Biochemist: The target is a bacterial transcriptional regulator of the ArsR family. Its sequence is MRLTILIWLTEPKKHFPPQQDGNLVEDGVCVGFITEKIGQSQPTVTTHMQTLAKAGLVTSKKIKNCVCYKRDAPSIDRFLGDLVGVLRRP

The starting design, a 73-residue minibinder, is QKSASEILKILLKILEKAVEKLVKNAKNMSKSEKKKAVKILIRRAEILMVLSDDDADEEYEKLMKKMQKIAKQ

What is the site like?

Structural biologist: It is mostly helical. Target L3, L57, F79, L83, V86 and L87 offer hydrophobic surface, with charged R2, R78, D82 and R89 nearby. Every structure and binding outcome here is computed, not measured.

Biochemist: The first step combines A18L in the binder's first helix, L51H in its second and D53S in the following loop. What happens?

Structural biologist: Computed binding goes down sharply. A18 lay against target V86, L51 against target L3 and L57, and D53 formed a salt bridge with target R2 and hydrogen bonds to the target backbone. The variant has no reliable placement, so its contacts are unknown.

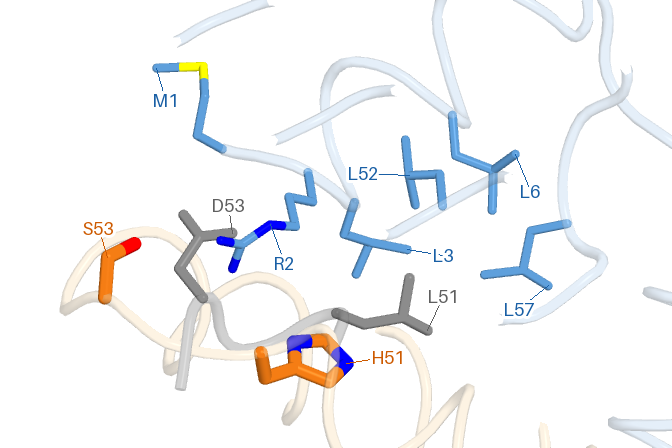
L51H and D53S near target M1, R2, L3 and L57, with old side chains gray, new ones orange and target residues blue. Each close-up shows one of several predicted models, with close polar atoms joined by dashes; the text counts only contacts that most of the models share.

Biochemist: What about A4L, early in helix one, with L51F?

Structural biologist: The pair is predicted to weaken binding, and the pose is uncertain. Both original residues touched target L3, where larger replacements may not fit.

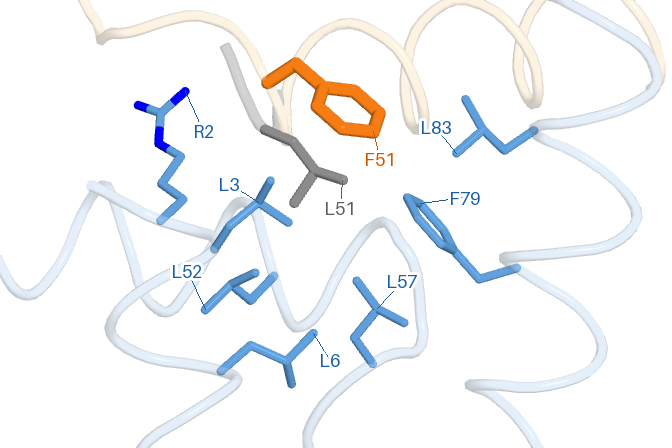
L51F near target L3, L57 and F79.

Biochemist: And L51Y with D53S?

Structural biologist: Computed binding goes down steeply, again without a dependable pose. Every ring tried at 51 accompanies a loss, suggesting that target L3 and L57 prefer leucine, though none came alone. Serine also removes the charge facing target R2.

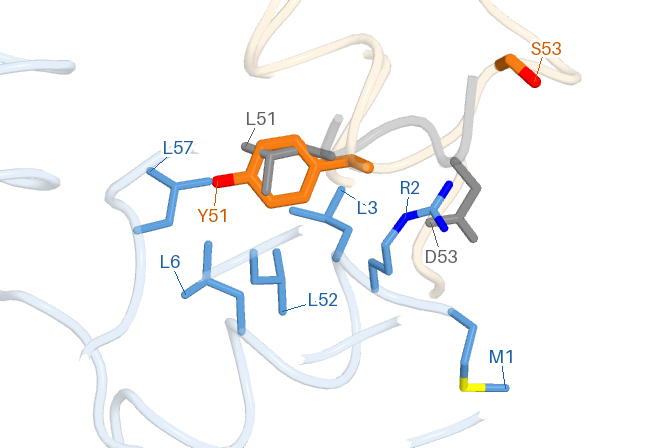
L51Y and D53S near target M1, R2, L3 and L57.

Biochemist: How does L8F in helix one fare with I47D in helix two?

Structural biologist: They are predicted to weaken binding, leaving the complex poorly defined. L8 met target L3, and I47 covered target L57 and F79. Burying a carboxylate against those hydrophobic groups would probably be costly.

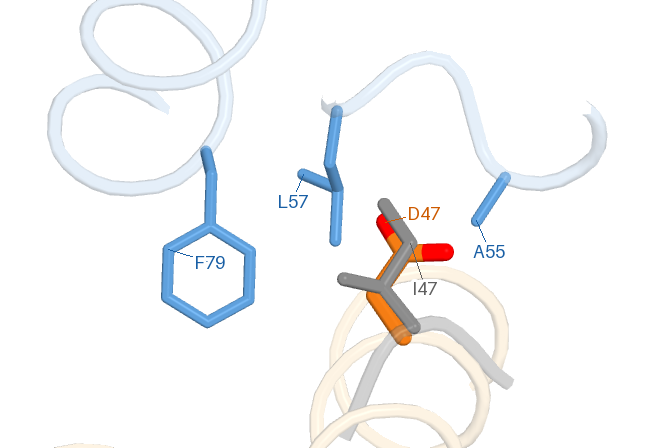
I47D near target A55, L57 and F79.

Biochemist: Suppose L8F comes with the loop mutation D54M?

Structural biologist: Computed binding goes down, with no trustworthy pose. Methionine cannot keep D54's salt bridge to target R2. Both L8F variants fare poorly, so the ring may crowd target L3.

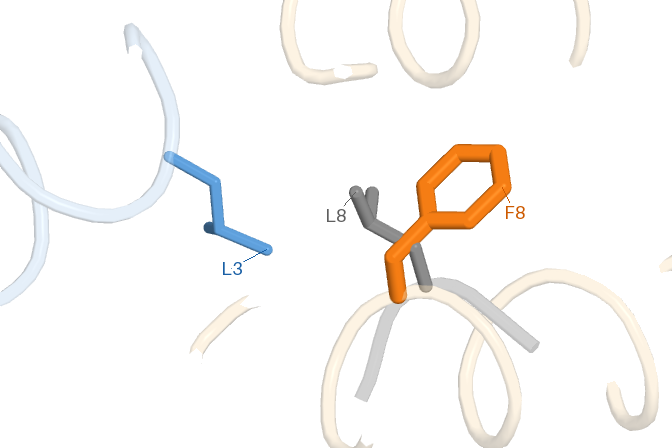
L8F beside target L3.

Biochemist: What do I40R and R44N do in helix two?

Structural biologist: Together they are predicted to strengthen binding, and both enter the parent sequence. R44 touched target F79 and formed a salt bridge with target D82. Asparagine gives up that bridge and rests against target F79 and L83, perhaps fitting more snugly. R40, like the isoleucine before it, only grazes target D82.

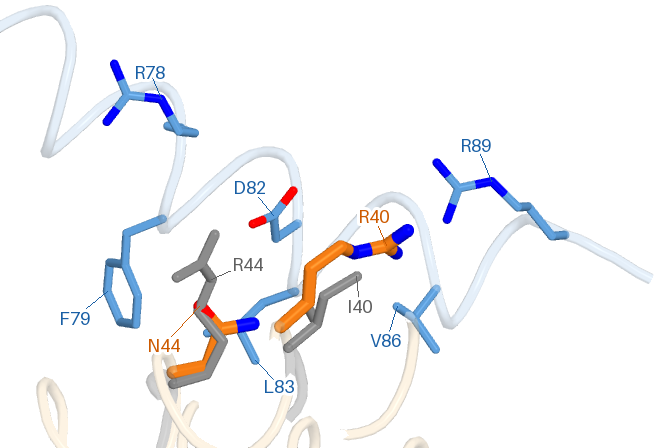
R44N and I40R near target F79, D82 and L83.

Biochemist: Next come L15F and K21A in helix one, with N44W.

Structural biologist: Computed binding goes down. Tryptophan adds contact with target L80, but F15 largely loses leucine's contact with target L83, and alanine drops K21's hydrogen bonds to the backbone of target V86 and R89. Binder L8 and L48 lose contacts too, so the rings may disturb the fit.

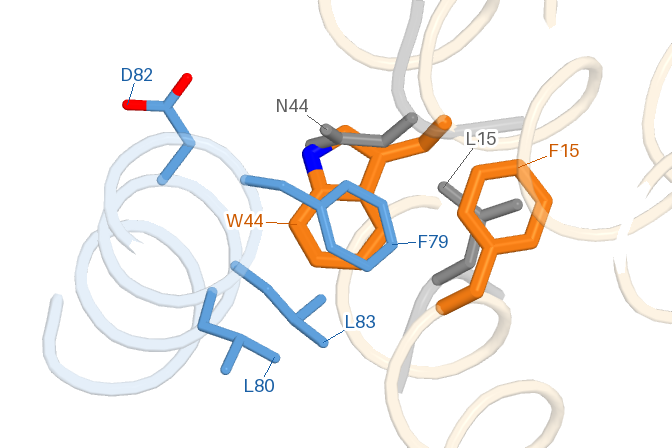
N44W and L15F near target F79, L80 and L83.

Biochemist: And K21R with D54G?

Structural biologist: Predicted binding holds steady, so the parent sequence stays. Arginine keeps the hydrogen bond to target V86 and leans on that residue, but loses the bond to target R89. Glycine gives up the salt bridge to target R2, which seems dispensable here.

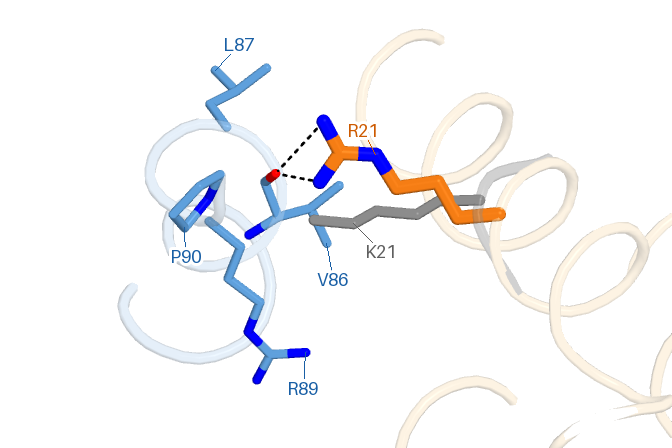
K21R near target V86, R89 and P90.

Biochemist: What about I14L in helix one and L41M in helix two?

Structural biologist: Computed binding is about the same, and neither is kept. Leucine covers target L83 and L87 as its isomer did. Position 41 stays marginal, brushing target D82 instead of V86.

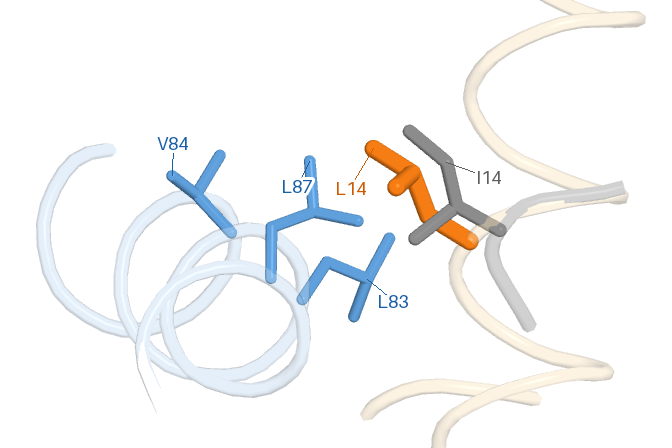
I14L near target L83 and L87.

Biochemist: And I14L with A4P?

Structural biologist: Again predicted binding hardly moves, and the parent sequence stands. Proline preserves the contact with target L3, plausibly tolerated because it sits near the start of a helix. L14 now reaches target L87 but not L83.

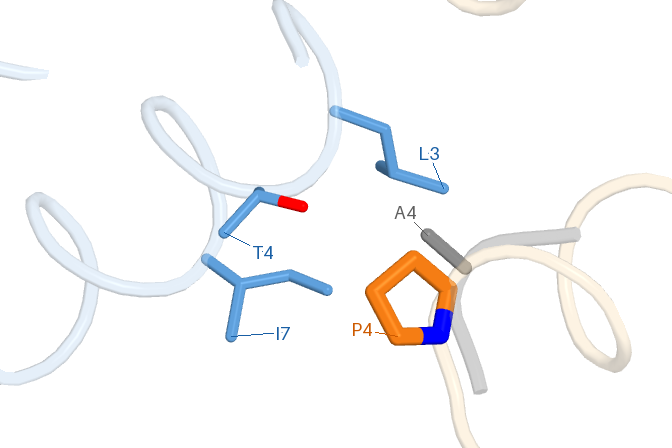
A4P near target L3, T4 and I7.

Biochemist: How about L11M in helix one with A45V in helix two?

Structural biologist: Computed binding goes up, and both are carried forward. L11 only skimmed target L83, whereas the longer, flexible methionine settles against target F79 and L83. Binder I14 and K17 also gain contact with target V86. Position 45 has no consistent target contact either way, so methionine is the likelier cause, though it is not isolated.

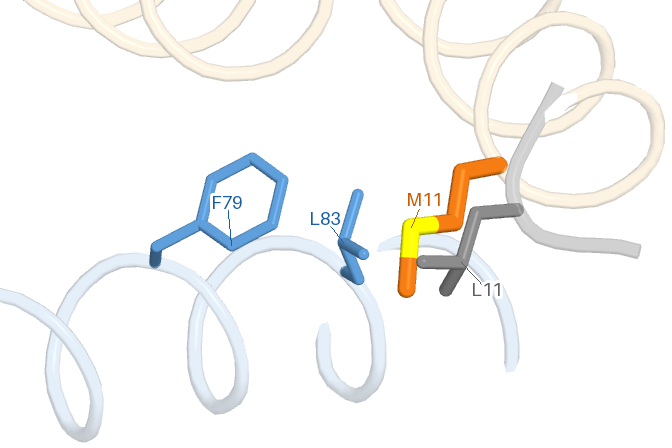
L11M near target F79 and L83.

Biochemist: Then I7Q and L8I in helix one, plus D53E?

Structural biologist: This trio is predicted to strengthen binding and joins the parent sequence. I8 keeps leucine's contact with target L3, while Q7 loosens isoleucine's. E53 retains the backbone hydrogen bonds to target M1 and R2, and binder L51 gains contact with target R2. Yet the salt bridges from 53 and 54 both vanish, so the contacts don't readily explain the gain.

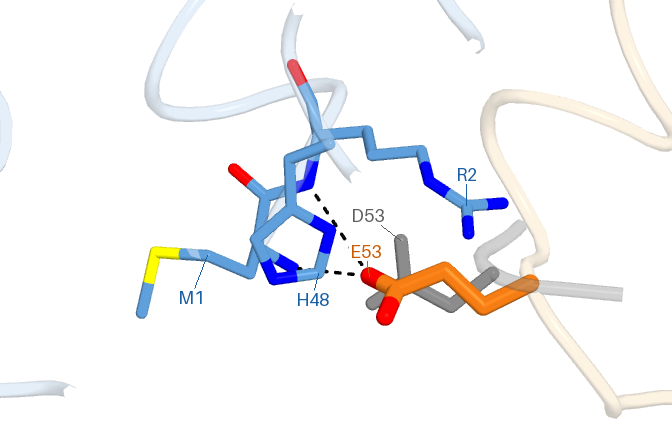
D53E near target M1, R2 and H48.

Biochemist: What follows from A18L with K21Q?

Structural biologist: Computed binding goes down a long way. L18 still meets target V86, but glutamine loses lysine's hydrogen bonds to target V86 and R89, and binder I14 leaves target L87. Leucine may be too bulky where alanine fitted, consistent with the earlier A18L variant.

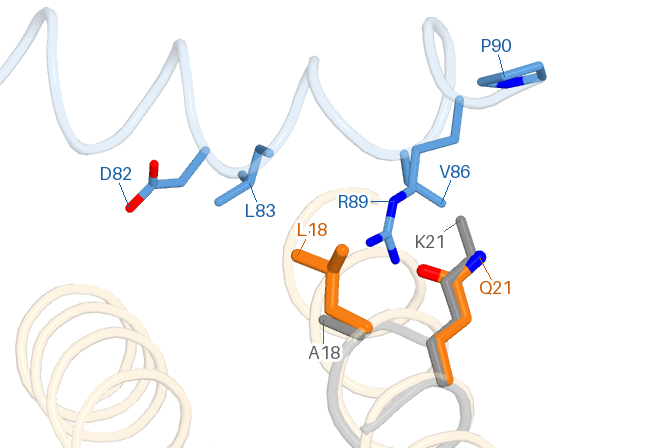
K21Q and A18L near target V86, R89 and P90.

Biochemist: And A4F with two reversions, M11L and E53D?

Structural biologist: They are predicted to weaken binding greatly. F4 makes fuller contact with target L3 than alanine did, but binder I8 loses its contact there. L11 withdraws from target F79, and the shorter D53 holds target M1 but not R2. Reach may matter at both reverted positions.

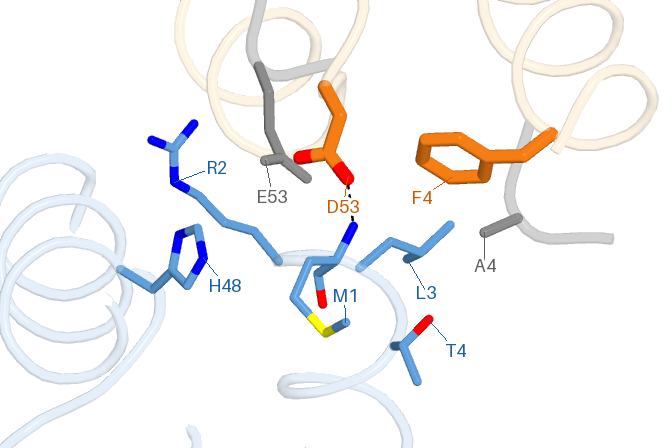
E53D and A4F near target M1, R2 and L3.

Biochemist: What about K21R with N44R?

Structural biologist: Computed binding goes down sharply. R44 trades asparagine's hydrogen bond to target D82 for a salt bridge but leaves target F79, and R21 loses lysine's hold on the target altogether. K21R appeared in a neutral step earlier, which casts suspicion on R44, though the parent sequence has since changed.

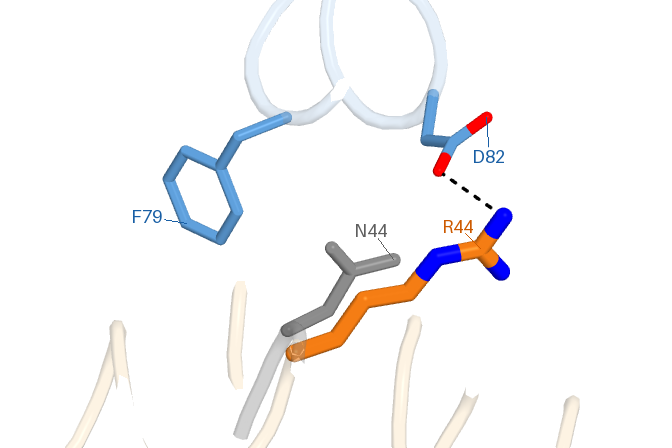
N44R near target F79 and D82.

Biochemist: How do A4L, M11Q and, in helix two, V50Y fare?

Structural biologist: A large drop in binding is predicted, and the binder cannot be placed reliably. Glutamine puts a polar group where methionine met target F79 and L83. Tyrosine may overfill valine's space against target T51 and A55, and leucine may crowd target L3.

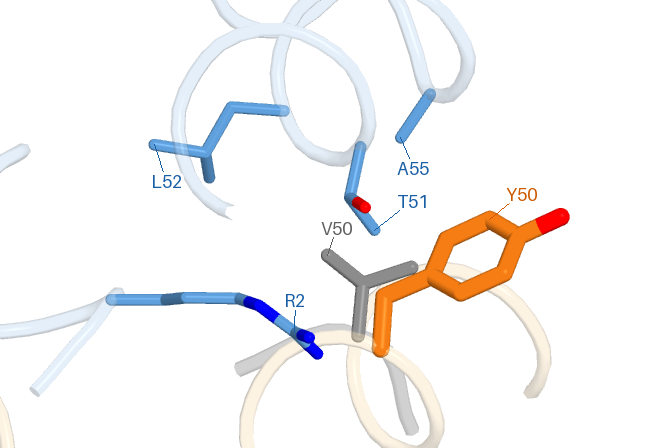
V50Y, laid onto the parent sequence's pose, near target R2, T51 and A55.

Biochemist: And Q7P with I14P?

Structural biologist: Computed binding goes down heavily. P7 loses glutamine's light touch on target L3. P14 keeps target V86 and L87 but loses L83, and binder M11, L15 and K17 shed contacts too. Proline lacks the backbone NH that a helix's interior needs, so helix one probably distorts.

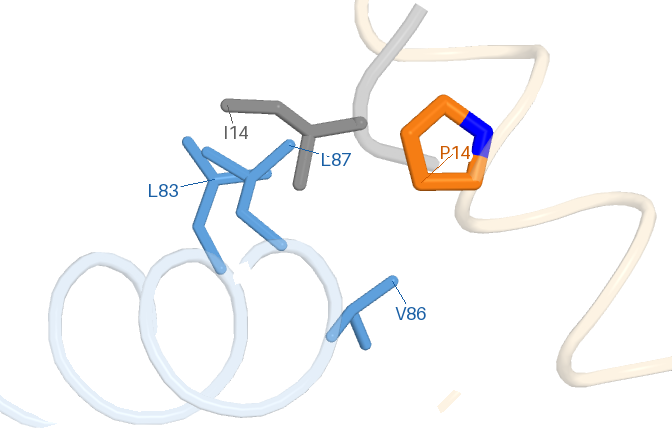
I14P near target L83, V86 and L87.

Biochemist: What about K2L at the binder's N-terminus, with K21Y and N25D in helix one?

Structural biologist: These are predicted to strengthen binding, and all are kept. Tyrosine replaces lysine's backbone hydrogen bonds with packing against target V86 and R89. Position 25, previously unengaged, now forms a salt bridge with target R89, while position 2 stays clear of the target. The ring and carboxylate may cooperate around that arginine.

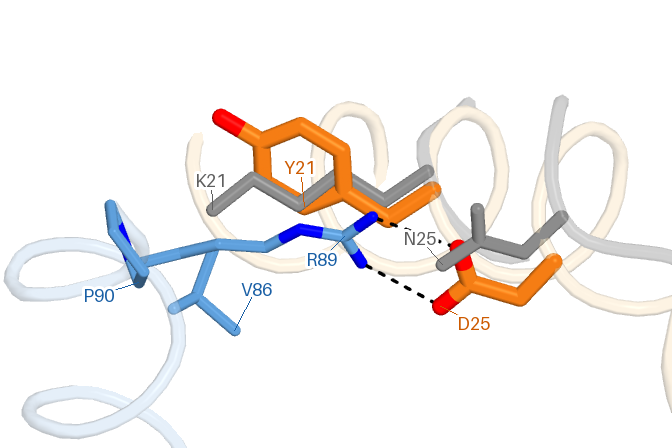
K21Y and N25D near target V86, R89 and P90.

Biochemist: Which design is best overall?

Structural biologist: That one, with a confident modelled interface and far stronger predicted binding than the start. It carries K2L, I7Q, L8I, L11M, K21Y, N25D, I40R, R44N, A45V and D53E, giving QLSASEQIKIMLKILEKAVEYLVKDAKNMSKSEKKKAVKRLIRNVEILMVLSEDDADEEYEKLMKKMQKIAKQ

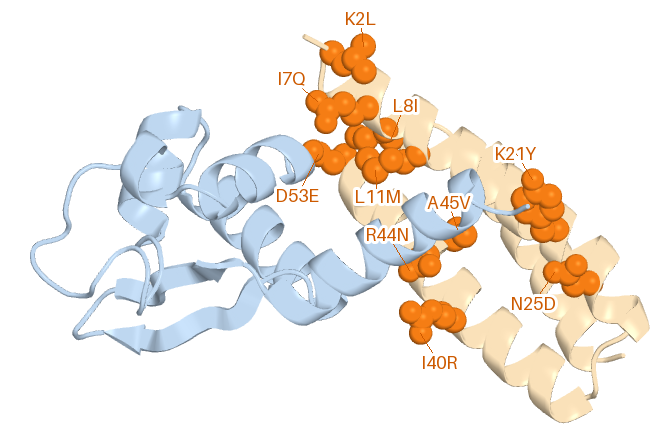
The final complex, with the target pale blue, the binder pale orange and side chains that differ from the start as orange spheres.

Biochemist: So what does this target want from a binder?

Structural biologist: The predictions favor aliphatic side chains over its hydrophobic surface: binder I8 and L51 on target L3, M11 and I47 on target F79, isoleucine or leucine at 14 near target L87, and compact A18 and V50 against target V86 and A55. Around that core, they favor binder E53 bonding to the backbone of target M1 and R2, N44 and R40 engaging target D82, and Y21 with D25 at target R89.

They disfavor rings at binder positions 8, 15, 44, 50 and 51, extra bulk at 4 and 18, polar replacements at 11 and 47, serine at 53, arginine at 44 and prolines inside helix one. Because the mutations came in groups, each individual preference remains an inference.